# Side-chain edits in a minibinder against a bacterial nucleotidyltransferase domain protein

The target was a bacterial polymerase beta nucleotidyltransferase domain-containing protein.

Target sequence: MDHMIVQCLREAVPDLLAVYRFGSFGTDAERLESDLDIAFLAEASPSHVKRWRLAQEMATMFGREVDLIDLAQATTVFRMQVIAHGRRIWCADEVRVETYADYVFSSYARLNEERRWILQDIRERGNIYGG

Starting binder sequence: ARRAHRALLRVIASQDATDEQLIDAFNAYVFSLYEANGGSDDFSEATRSSIAFAADNVEGVILESRERRAARQ

The predicted pose of the binder on its target:
Amino acid sequence: MDHMIVQCLREAVPDLLAVYRFGSFGTDAERLESDLDIAFLAEASPSHVKRWRLAQEMATMFGREVDLIDLAQATTVFRMQVIAHGRRIWCADEVRVETYADYVFSSYARLNEERRWILQDIRERGNIYGG
Amino acid sequence: ARRAHRALLRVIASQDATDEQLIDAFNAYVFSLYEANGGSDDFSEATRSSIAFAADNVEGVILESRERRAARQ
């Protein structure tokens, strides 16, 4: 399955740099109801329409809903989550992809530094959910 | 719960989500966990940690969004 995912993206996205699987498809074993959560990095982002059409084509091909996220159009928090917790299934250029990852880590660290004053007001641990 | 979590991830990924959309998606996620827990807020440690992590991510996106608006001005 991963090989076919990469093939679809490589054909549709000419400057593809990396492909990631995020979420728990295949690891959480809810196979009949599992969606495909895919993120990619490219030199040139495809249009929103092209990305949406590709996701629909992949959904038809694999018989599942497909979320297809362009990392270049995503927030720093999401990029960090994919790179840190996702699974990279393909990479065109290790140096360029690792350089991007370093940039994301630095951006995320800066963002967390700005939040430290906000988090200082939360002296209790583990109780920030609704209530 | 998985559907609400995926919906939350989509909103977290979006550079165009409003603070209100982020908070609404977070609350929907927490509510789905409440339903999955038999209508109880007596969550496991793992669930409480997941909620705390989701809340932290929402706060981060809100901060980043405010920084982008400030930079445009």
């Amino acid at each position: 399955m991963d090989h076919m995912i990469v093939q679809c993206l490589r054909e549709a996205v000419p400057d593809l740099l990396a492909v990631y699987r995020f979420g728990s498809f295949g690891t959480d074993a809810e196979r009949l109801e599992s969606d495909l959560d895919i993120a990619f990095l490219a030199e040139a982002s495809p249009s929103h329409v092209k990305r949406w059409r590709l996701a629909q084509e992949m959904a038809t091909m694999f018989g599942r809903e497909v979320d297809l996220i362009d990392l270049a159009q995503a927030t720093t928090v999401f990029r960090m989550q994919v790179i840190a917790h996702g699974r990279r299934i393909w990479c065109a250029d290790e140096v360029r992809v690792e350089t991007y990852a370093d940039y994301v880590f630095s951006s995320y660290a800066r963002l967390n530094e700005e939040r430290r004053w906000i988090l200082q007001d939360i002296r209790e641990r583990g109780n920030i959910y609704g209530g | 719960a998985r559907r609400a979590h995926r919906a939350l991830l989509r909103v977290i990924a979006s550079q165009d989500a409003t603070d209100e959309q982020l908070i609404d998606a977070f609350n929907a996620y927490v509510f789905s966990l409440y339903e999955a827990n038999g209508g109880s807020d007596d969550f496991s440690e793992a669930t409480r940690s997941s909620i705390a992590f989701a809340a932290d991510n929402v706060e981060g996106v809100i901060l980043e969004s405010r920084e982008r608006r400030a930079a445009r001005q």

Every structure and every effect on binding described here was computed by a predictive model that scored the interface; none was measured.

## R10L/V61L

The R10L/V61L variant was far inferior by the score to the starting design, its parent. In the parent, R10 on helix 1 formed a salt bridge with target D67, and V61 on helix 3 rested against target T75 and V77. The variant could not be placed reliably on the target. Leucine cannot pair with a carboxylate and needs more room than valine, so either edit could have been responsible.

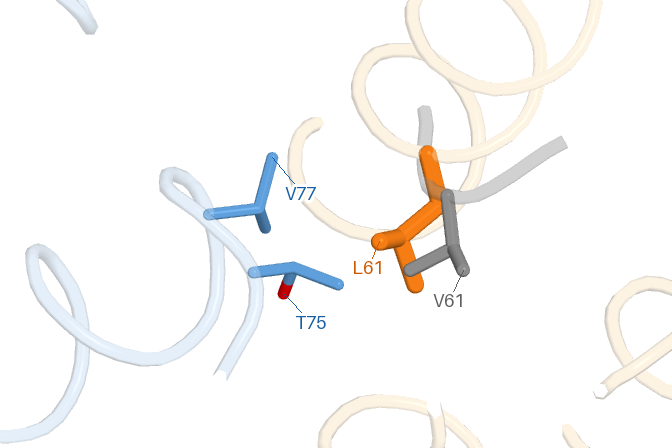
V61L beside target T75 and V77, with the old side chain gray, the new one orange and target residues blue. These views use one predicted model apiece and draw its polar contacts as dashes; the description keeps to bonds found in a majority of the models.

## F26M/A52F

Combining F26M with A52F gave a much inferior score. Neither original residue, on binder helices 2 and 3 respectively, had a steady contact with the target, yet the variant had no dependable binding mode. The contacts did not explain this result.

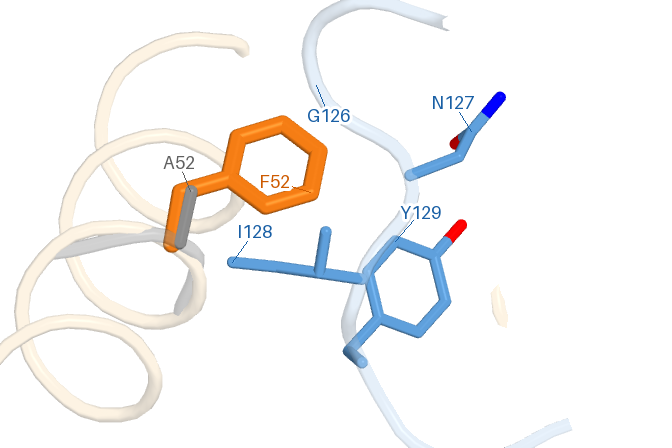
A52F, with the variant laid onto the parent's pose, near target G126, N127, I128 and Y129.

## I12L/A52L

I12L/A52L scored far below the parent. I12, on helix 1, had hydrogen-bonded through its backbone to target T75 and leaned on target F78, while binder A52 had no regular partner. No trustworthy complex emerged. Leucine is as hydrophobic as isoleucine but branches differently, which may have spoiled the fit, although its effect could not be separated from that of A52L.

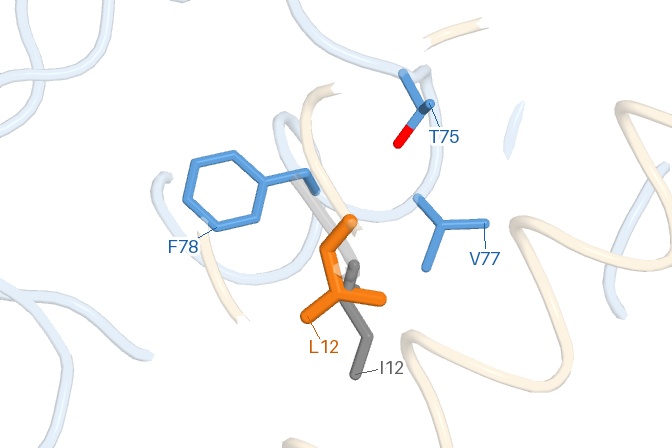
I12L with target T75, V77 and F78.

## Y29F/V61A

With Y29F/V61A, the design was greatly inferior by the score, and its position on the target became uncertain. Alanine lacks the methyl branches with which binder V61 met target T75 and V77, so it may have left a gap. Y29, on helix 2, made no lasting target contact, but its hydroxyl could have mattered within the binder.

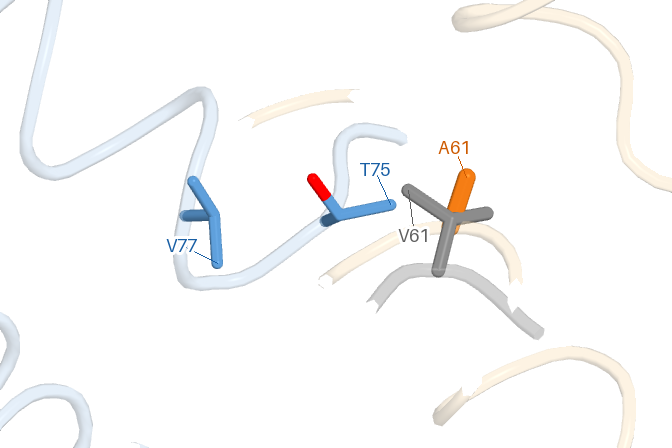
V61A next to target T75 and V77.

## D41Y/V61H

The pair D41Y/V61H also proved far inferior to the parent. D41 lay in a binder loop without a steady target partner, whereas V61H put a larger, polar ring where valine had met target T75 and V77. A mismatch with that largely nonpolar patch was plausible, but there was no reliable structure in which to check it.

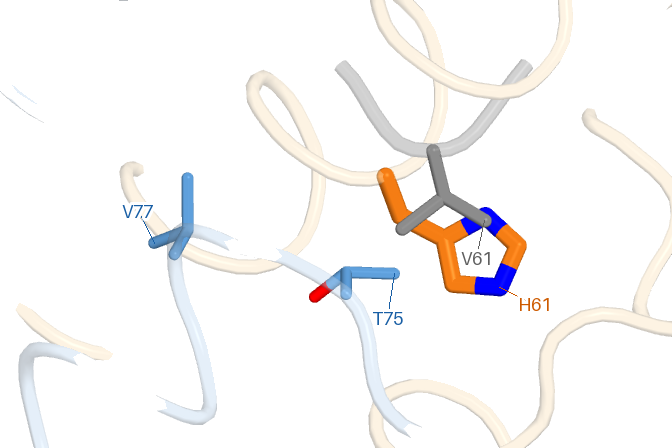
V61H alongside target T75 and V77.

## G60L/L63I

G60L/L63I, both on helix 3, made the design far superior by the score. Binder G60 had only grazed target V77, L111 and R115. Leucine packed against these and also reached target Y108 and N112. I63 kept the contacts of L63 with target E114 and R115 but gave up L111.

Elsewhere, binder I12, D56 and E64 gained packing against target V77, R115 and L111, respectively. Binder N57 lost its hydrogen bond to target Q81, and E64 its packing against target T75. The likeliest source of the predicted gain was that L60 filled a vacant pocket and buried nonpolar surface, though neither edit was tested alone. This variant became the parent.

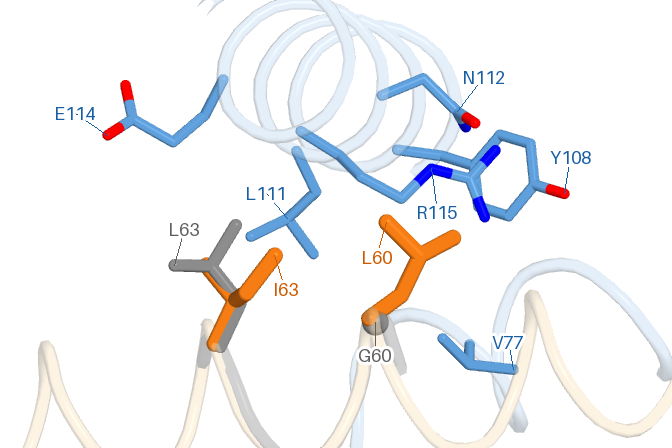
G60L and L63I among target V77, Y108, L111, N112, E114 and R115.

## I12R/F53I

Against the new parent, I12R/F53I was much inferior. R12 preserved the backbone hydrogen bond to target T75, which requires no particular side chain, but lost the packing against target V77. On helix 3, I53 did not maintain the contact of F53 with target Q81. A charged side chain was probably a poor substitute for isoleucine beside a nonpolar patch, though the share of each edit was unknown.

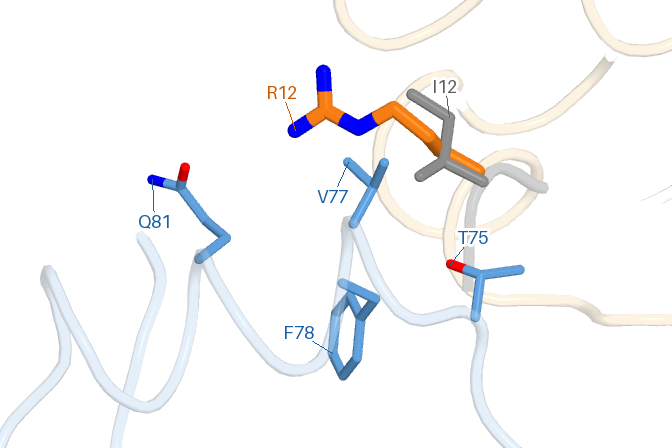
I12R with target T75, V77, F78 and Q81.

## N57L/L60G

The score for N57L/L60G was inferior by a wide margin, and the model found no convincing arrangement of the two chains. Restoring glycine removed the side chain that had spanned the target pocket between V77 and R115, a likely cause. N57L, on the same helix, also altered a contact with target V77 and may have contributed.

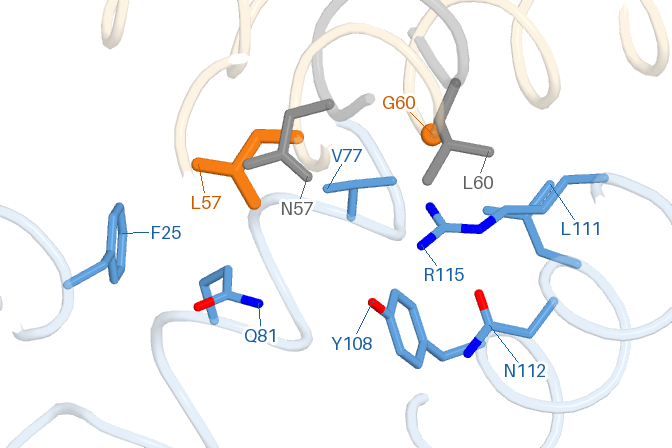
L60G and N57L near target V77, Q81, Y108, L111, N112 and R115.

## A13M/N57L

A13M/N57L ranked far beneath the parent. On helix 1, M13 retained alanine's backbone-to-backbone hydrogen bond with target T75 and its packing on target F78, and extended to target I69. Binder L57 still met target V77 and added Q81. These contacts did not account for the decline: touching more of the target was no guarantee of better predicted binding.

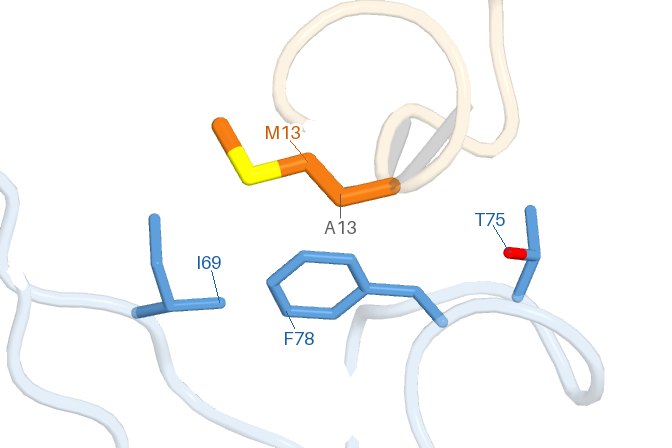
A13M beside target I69, T75 and F78.

## E59K/E67R

Reversing two charges on helix 3, E59K/E67R, produced a greatly inferior score. Binder E67 had formed a salt bridge with target R110 while lying close to the like-charged E114, and R67 paired with E114 instead. Binder E59 had rested on target R115, but K59 lay against target I128 and Y129, and binder D56 also lost its packing on R115. Weaker engagement of these target arginines may have outweighed the new ion pair.

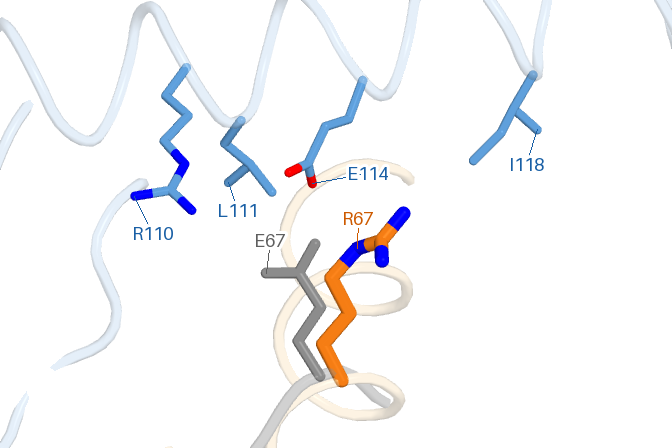
E67R with target R110, L111, E114 and I118.

## F53N/E59D

The F53N/E59D variant was superior to the parent by the score. Binder D59 kept the packing against target R115 and added a salt bridge to it, while N53 gave up the contact of F53 with target Q81. Aspartate is a methylene shorter than glutamate and apparently held its charge in a better place for the arginine. That was a reasonable explanation, although a benefit from F53N could not be excluded. Both edits were carried forward into the new parent.

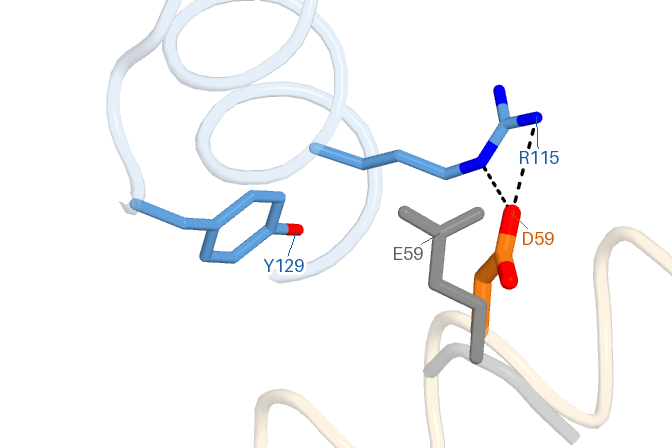
E59D near target R115 and Y129.

## Q15N/E64W

Introducing Q15N/E64W left the design far inferior to that parent, with no well-defined complex. Q15, in the loop after helix 1, had lain against target Q73 and A74 and hydrogen-bonded to the A74 backbone. E64, on helix 3, had hydrogen-bonded to the backbone and side chain of target T76. Asparagine may have been too short for the first role, and a bulky indole cannot accept hydrogen bonds as a carboxylate does.

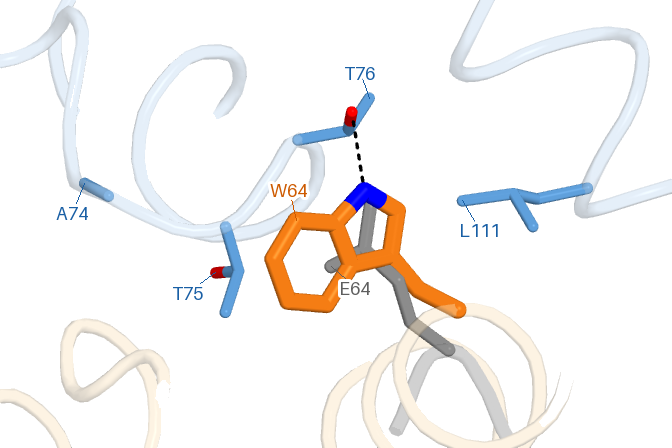
E64W among target A74, T75, T76 and L111.

## D59E/L60A

D59E/L60A was much inferior by the score. Binder E59 lost the salt bridge and scarcely reached target R115, while A60 only brushed target V77, L111 and R115. The binder shifted, with I63 trading target E114 for L111. Both an underfilled pocket and a misplaced charge were credible causes.

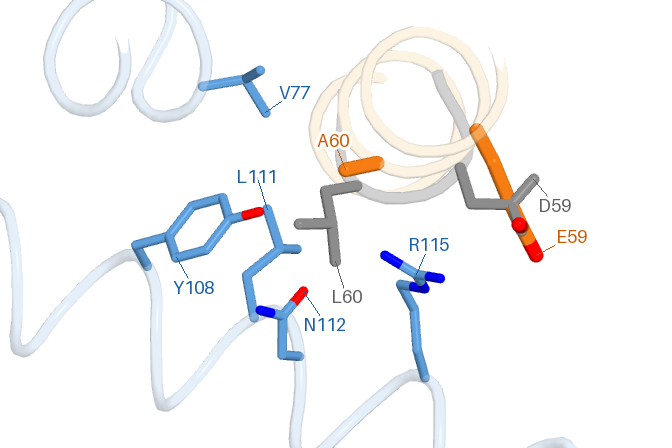
L60A and D59E with target V77, Y108, L111, N112 and R115.

## S14L/E64S

For S14L/E64S, the score fell far short of the parent's. Binder loop position 14 made only glancing contact with target T75 as either serine or leucine. S64, however, lost the hydrogen bonds to target T76 and the packing on T76 and L111.

Binder I12 gained contact with target F78, but along helix 3, D59 and E67 lost their salt bridges to target R115 and R110, and I63 left target E114. This pattern suggested that E64 helped to seat the whole helix and that serine was too short to do so.

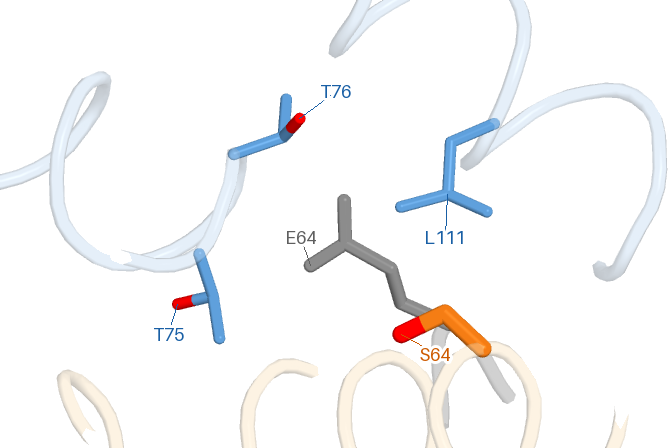
E64S beside target T75, T76 and L111.

## Q15S/E64L

Together, Q15S and E64L gave a far inferior variant whose placement was unresolved. Leucine offered bulk at binder position 64 but no side-chain group to hydrogen-bond with target T76, and S15 probably could not reach the backbone of target A74. The result was consistent with a need for both length and polarity, without showing which site mattered more.

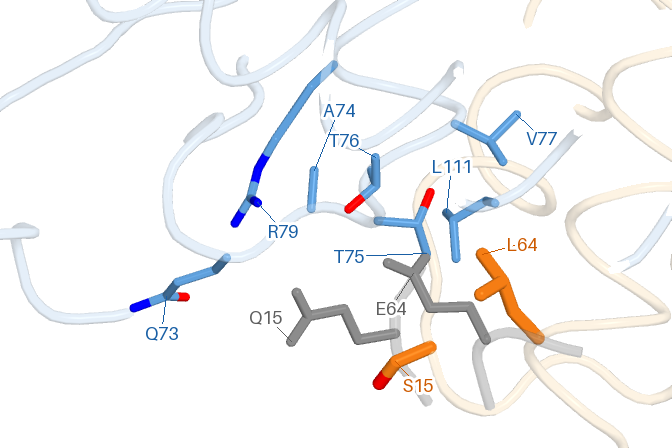
E64L and Q15S near target Q73, A74, T75, T76 and L111.

## L9F/A13Y

The helix 1 variant L9F/A13Y was inferior by a large margin. Binder L9 had just skimmed target F78, whereas F9 packed against target F22, F25, F78 and Q81. Y13 kept alanine's contacts and added target I69 and A74, and binder Q15 gained a hydrogen bond to the backbone of target Q73. The added contacts left the outcome unexplained, though the large rings may have been hard to accommodate.

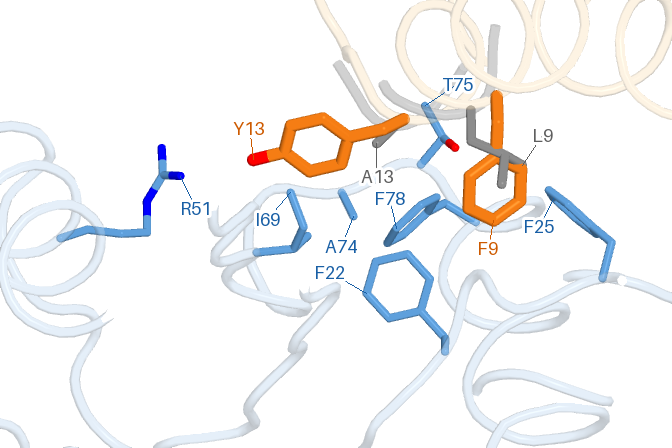
A13Y and L9F among target F22, F25, I69, A74, T75 and F78.

## R6K/L60G

By the score, R6K/L60G was greatly inferior. In the parent, R6 on helix 1 formed salt bridges with target D35, D37, E65 and D67. Lysine, whose charged group is more compact, lost the E65 bridge and the packing on D35. Binder G60 again left its pocket nearly empty. The binder moved, and D59 lost its salt bridge to target R115 while gaining contact with target L119. The decline echoed the earlier removals of L60, although R6K may have added to it.

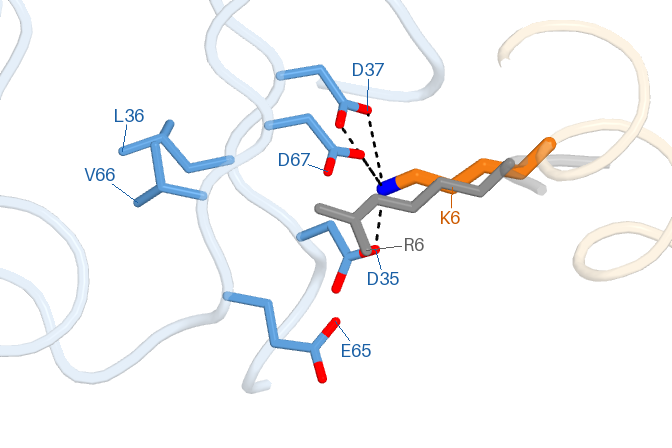
R6K with target D35, D37, E65 and D67.

## L60W/R66M

L60W/R66M scored far below the parent and yielded no credible binding geometry. R66, on helix 3, had no consistent target contact, so suspicion fell mainly on binder position 60. Tryptophan was probably too large for the space that leucine had occupied among target V77, Y108, L111, N112 and R115.

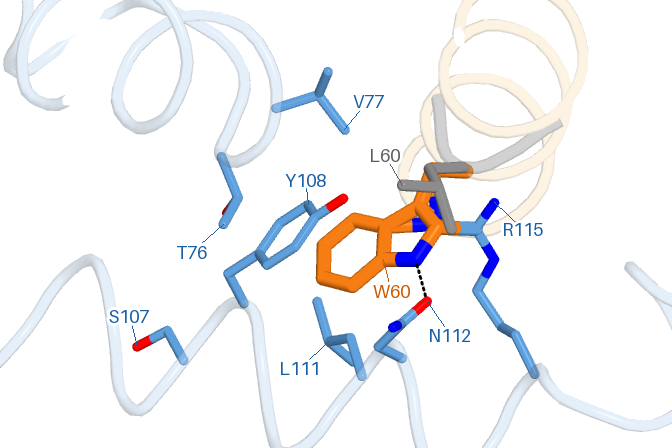
L60W amid target V77, Y108, L111, N112 and R115.

## R6E/L60F

The R6E/L60F variant was far inferior by the score, and its orientation on the target could not be established. Binder E6 would have brought a negative charge to the target's acidic cluster, and F60 a rigid, flat ring to the pocket that had held leucine. Repulsion, poor shape matching or both could have been at fault.

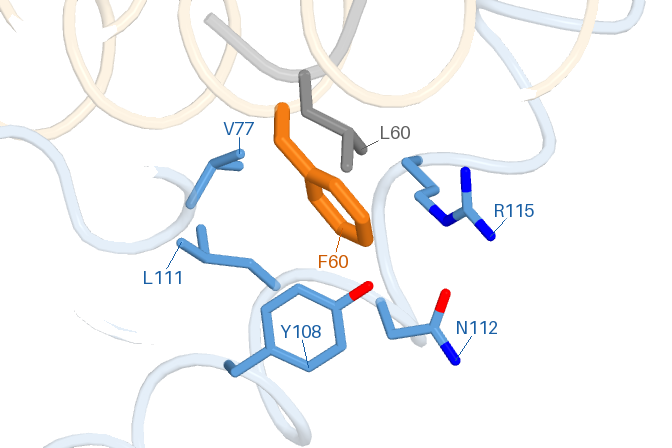
L60F beside target V77, Y108, L111, N112 and R115.

## The resulting design and the target's preferences

The best design carried F53N/E59D/G60L/L63I. It was far superior to the starting design by the score, and its interface was predicted with confidence.

Final binder sequence: ARRAHRALLRVIASQDATDEQLIDAFNAYVFSLYEANGGSDDFSEATRSSIANAADNVDLVIIESRERRAARQ

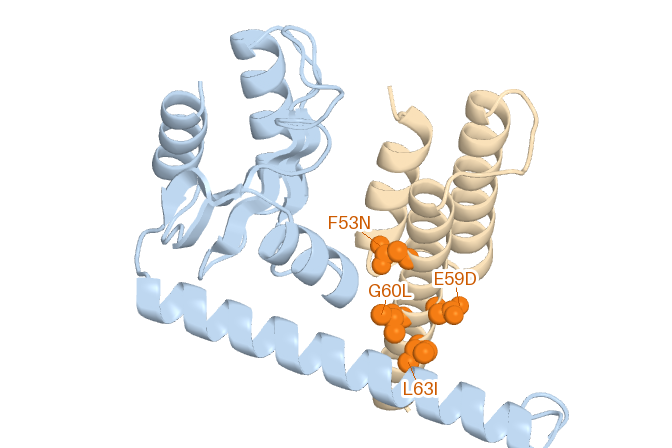
The whole final complex, with the target pale blue, the binder pale orange and the side chains changed by F53N/E59D/G60L/L63I as orange spheres.

Because the edits came in pairs, the preferences of single positions remained inferences. On binder helix 3, the predictions favored leucine at position 60, in the target pocket formed by V77, Y108, L111, N112 and R115, with valine at 61 and isoleucine at 63 nearby. Acidic binder residues surrounded this core: D56 and D59 paired with target R115, E67 paired with target R110, and E64 hydrogen-bonded to target T76.

On helix 1 and the following loop, the predictions favored keeping arginines at 6 and 10 against the target's acidic cluster of D35, D37, E65 and D67. They also favored isoleucine at 12 and a small alanine at 13, where the binder backbone met target T75, and a glutamine at 15 long enough to reach the backbone of target A74.

The edits to avoid, as far as these predictions went, were tiny or aromatic residues at binder position 60, replacements of V61 or E64, bulky residues at 9 and 13, a charge at 12, and charge reversals at 6, 59 or 67. Matching the size, shape and charge of each site appeared to count for more than adding contacts.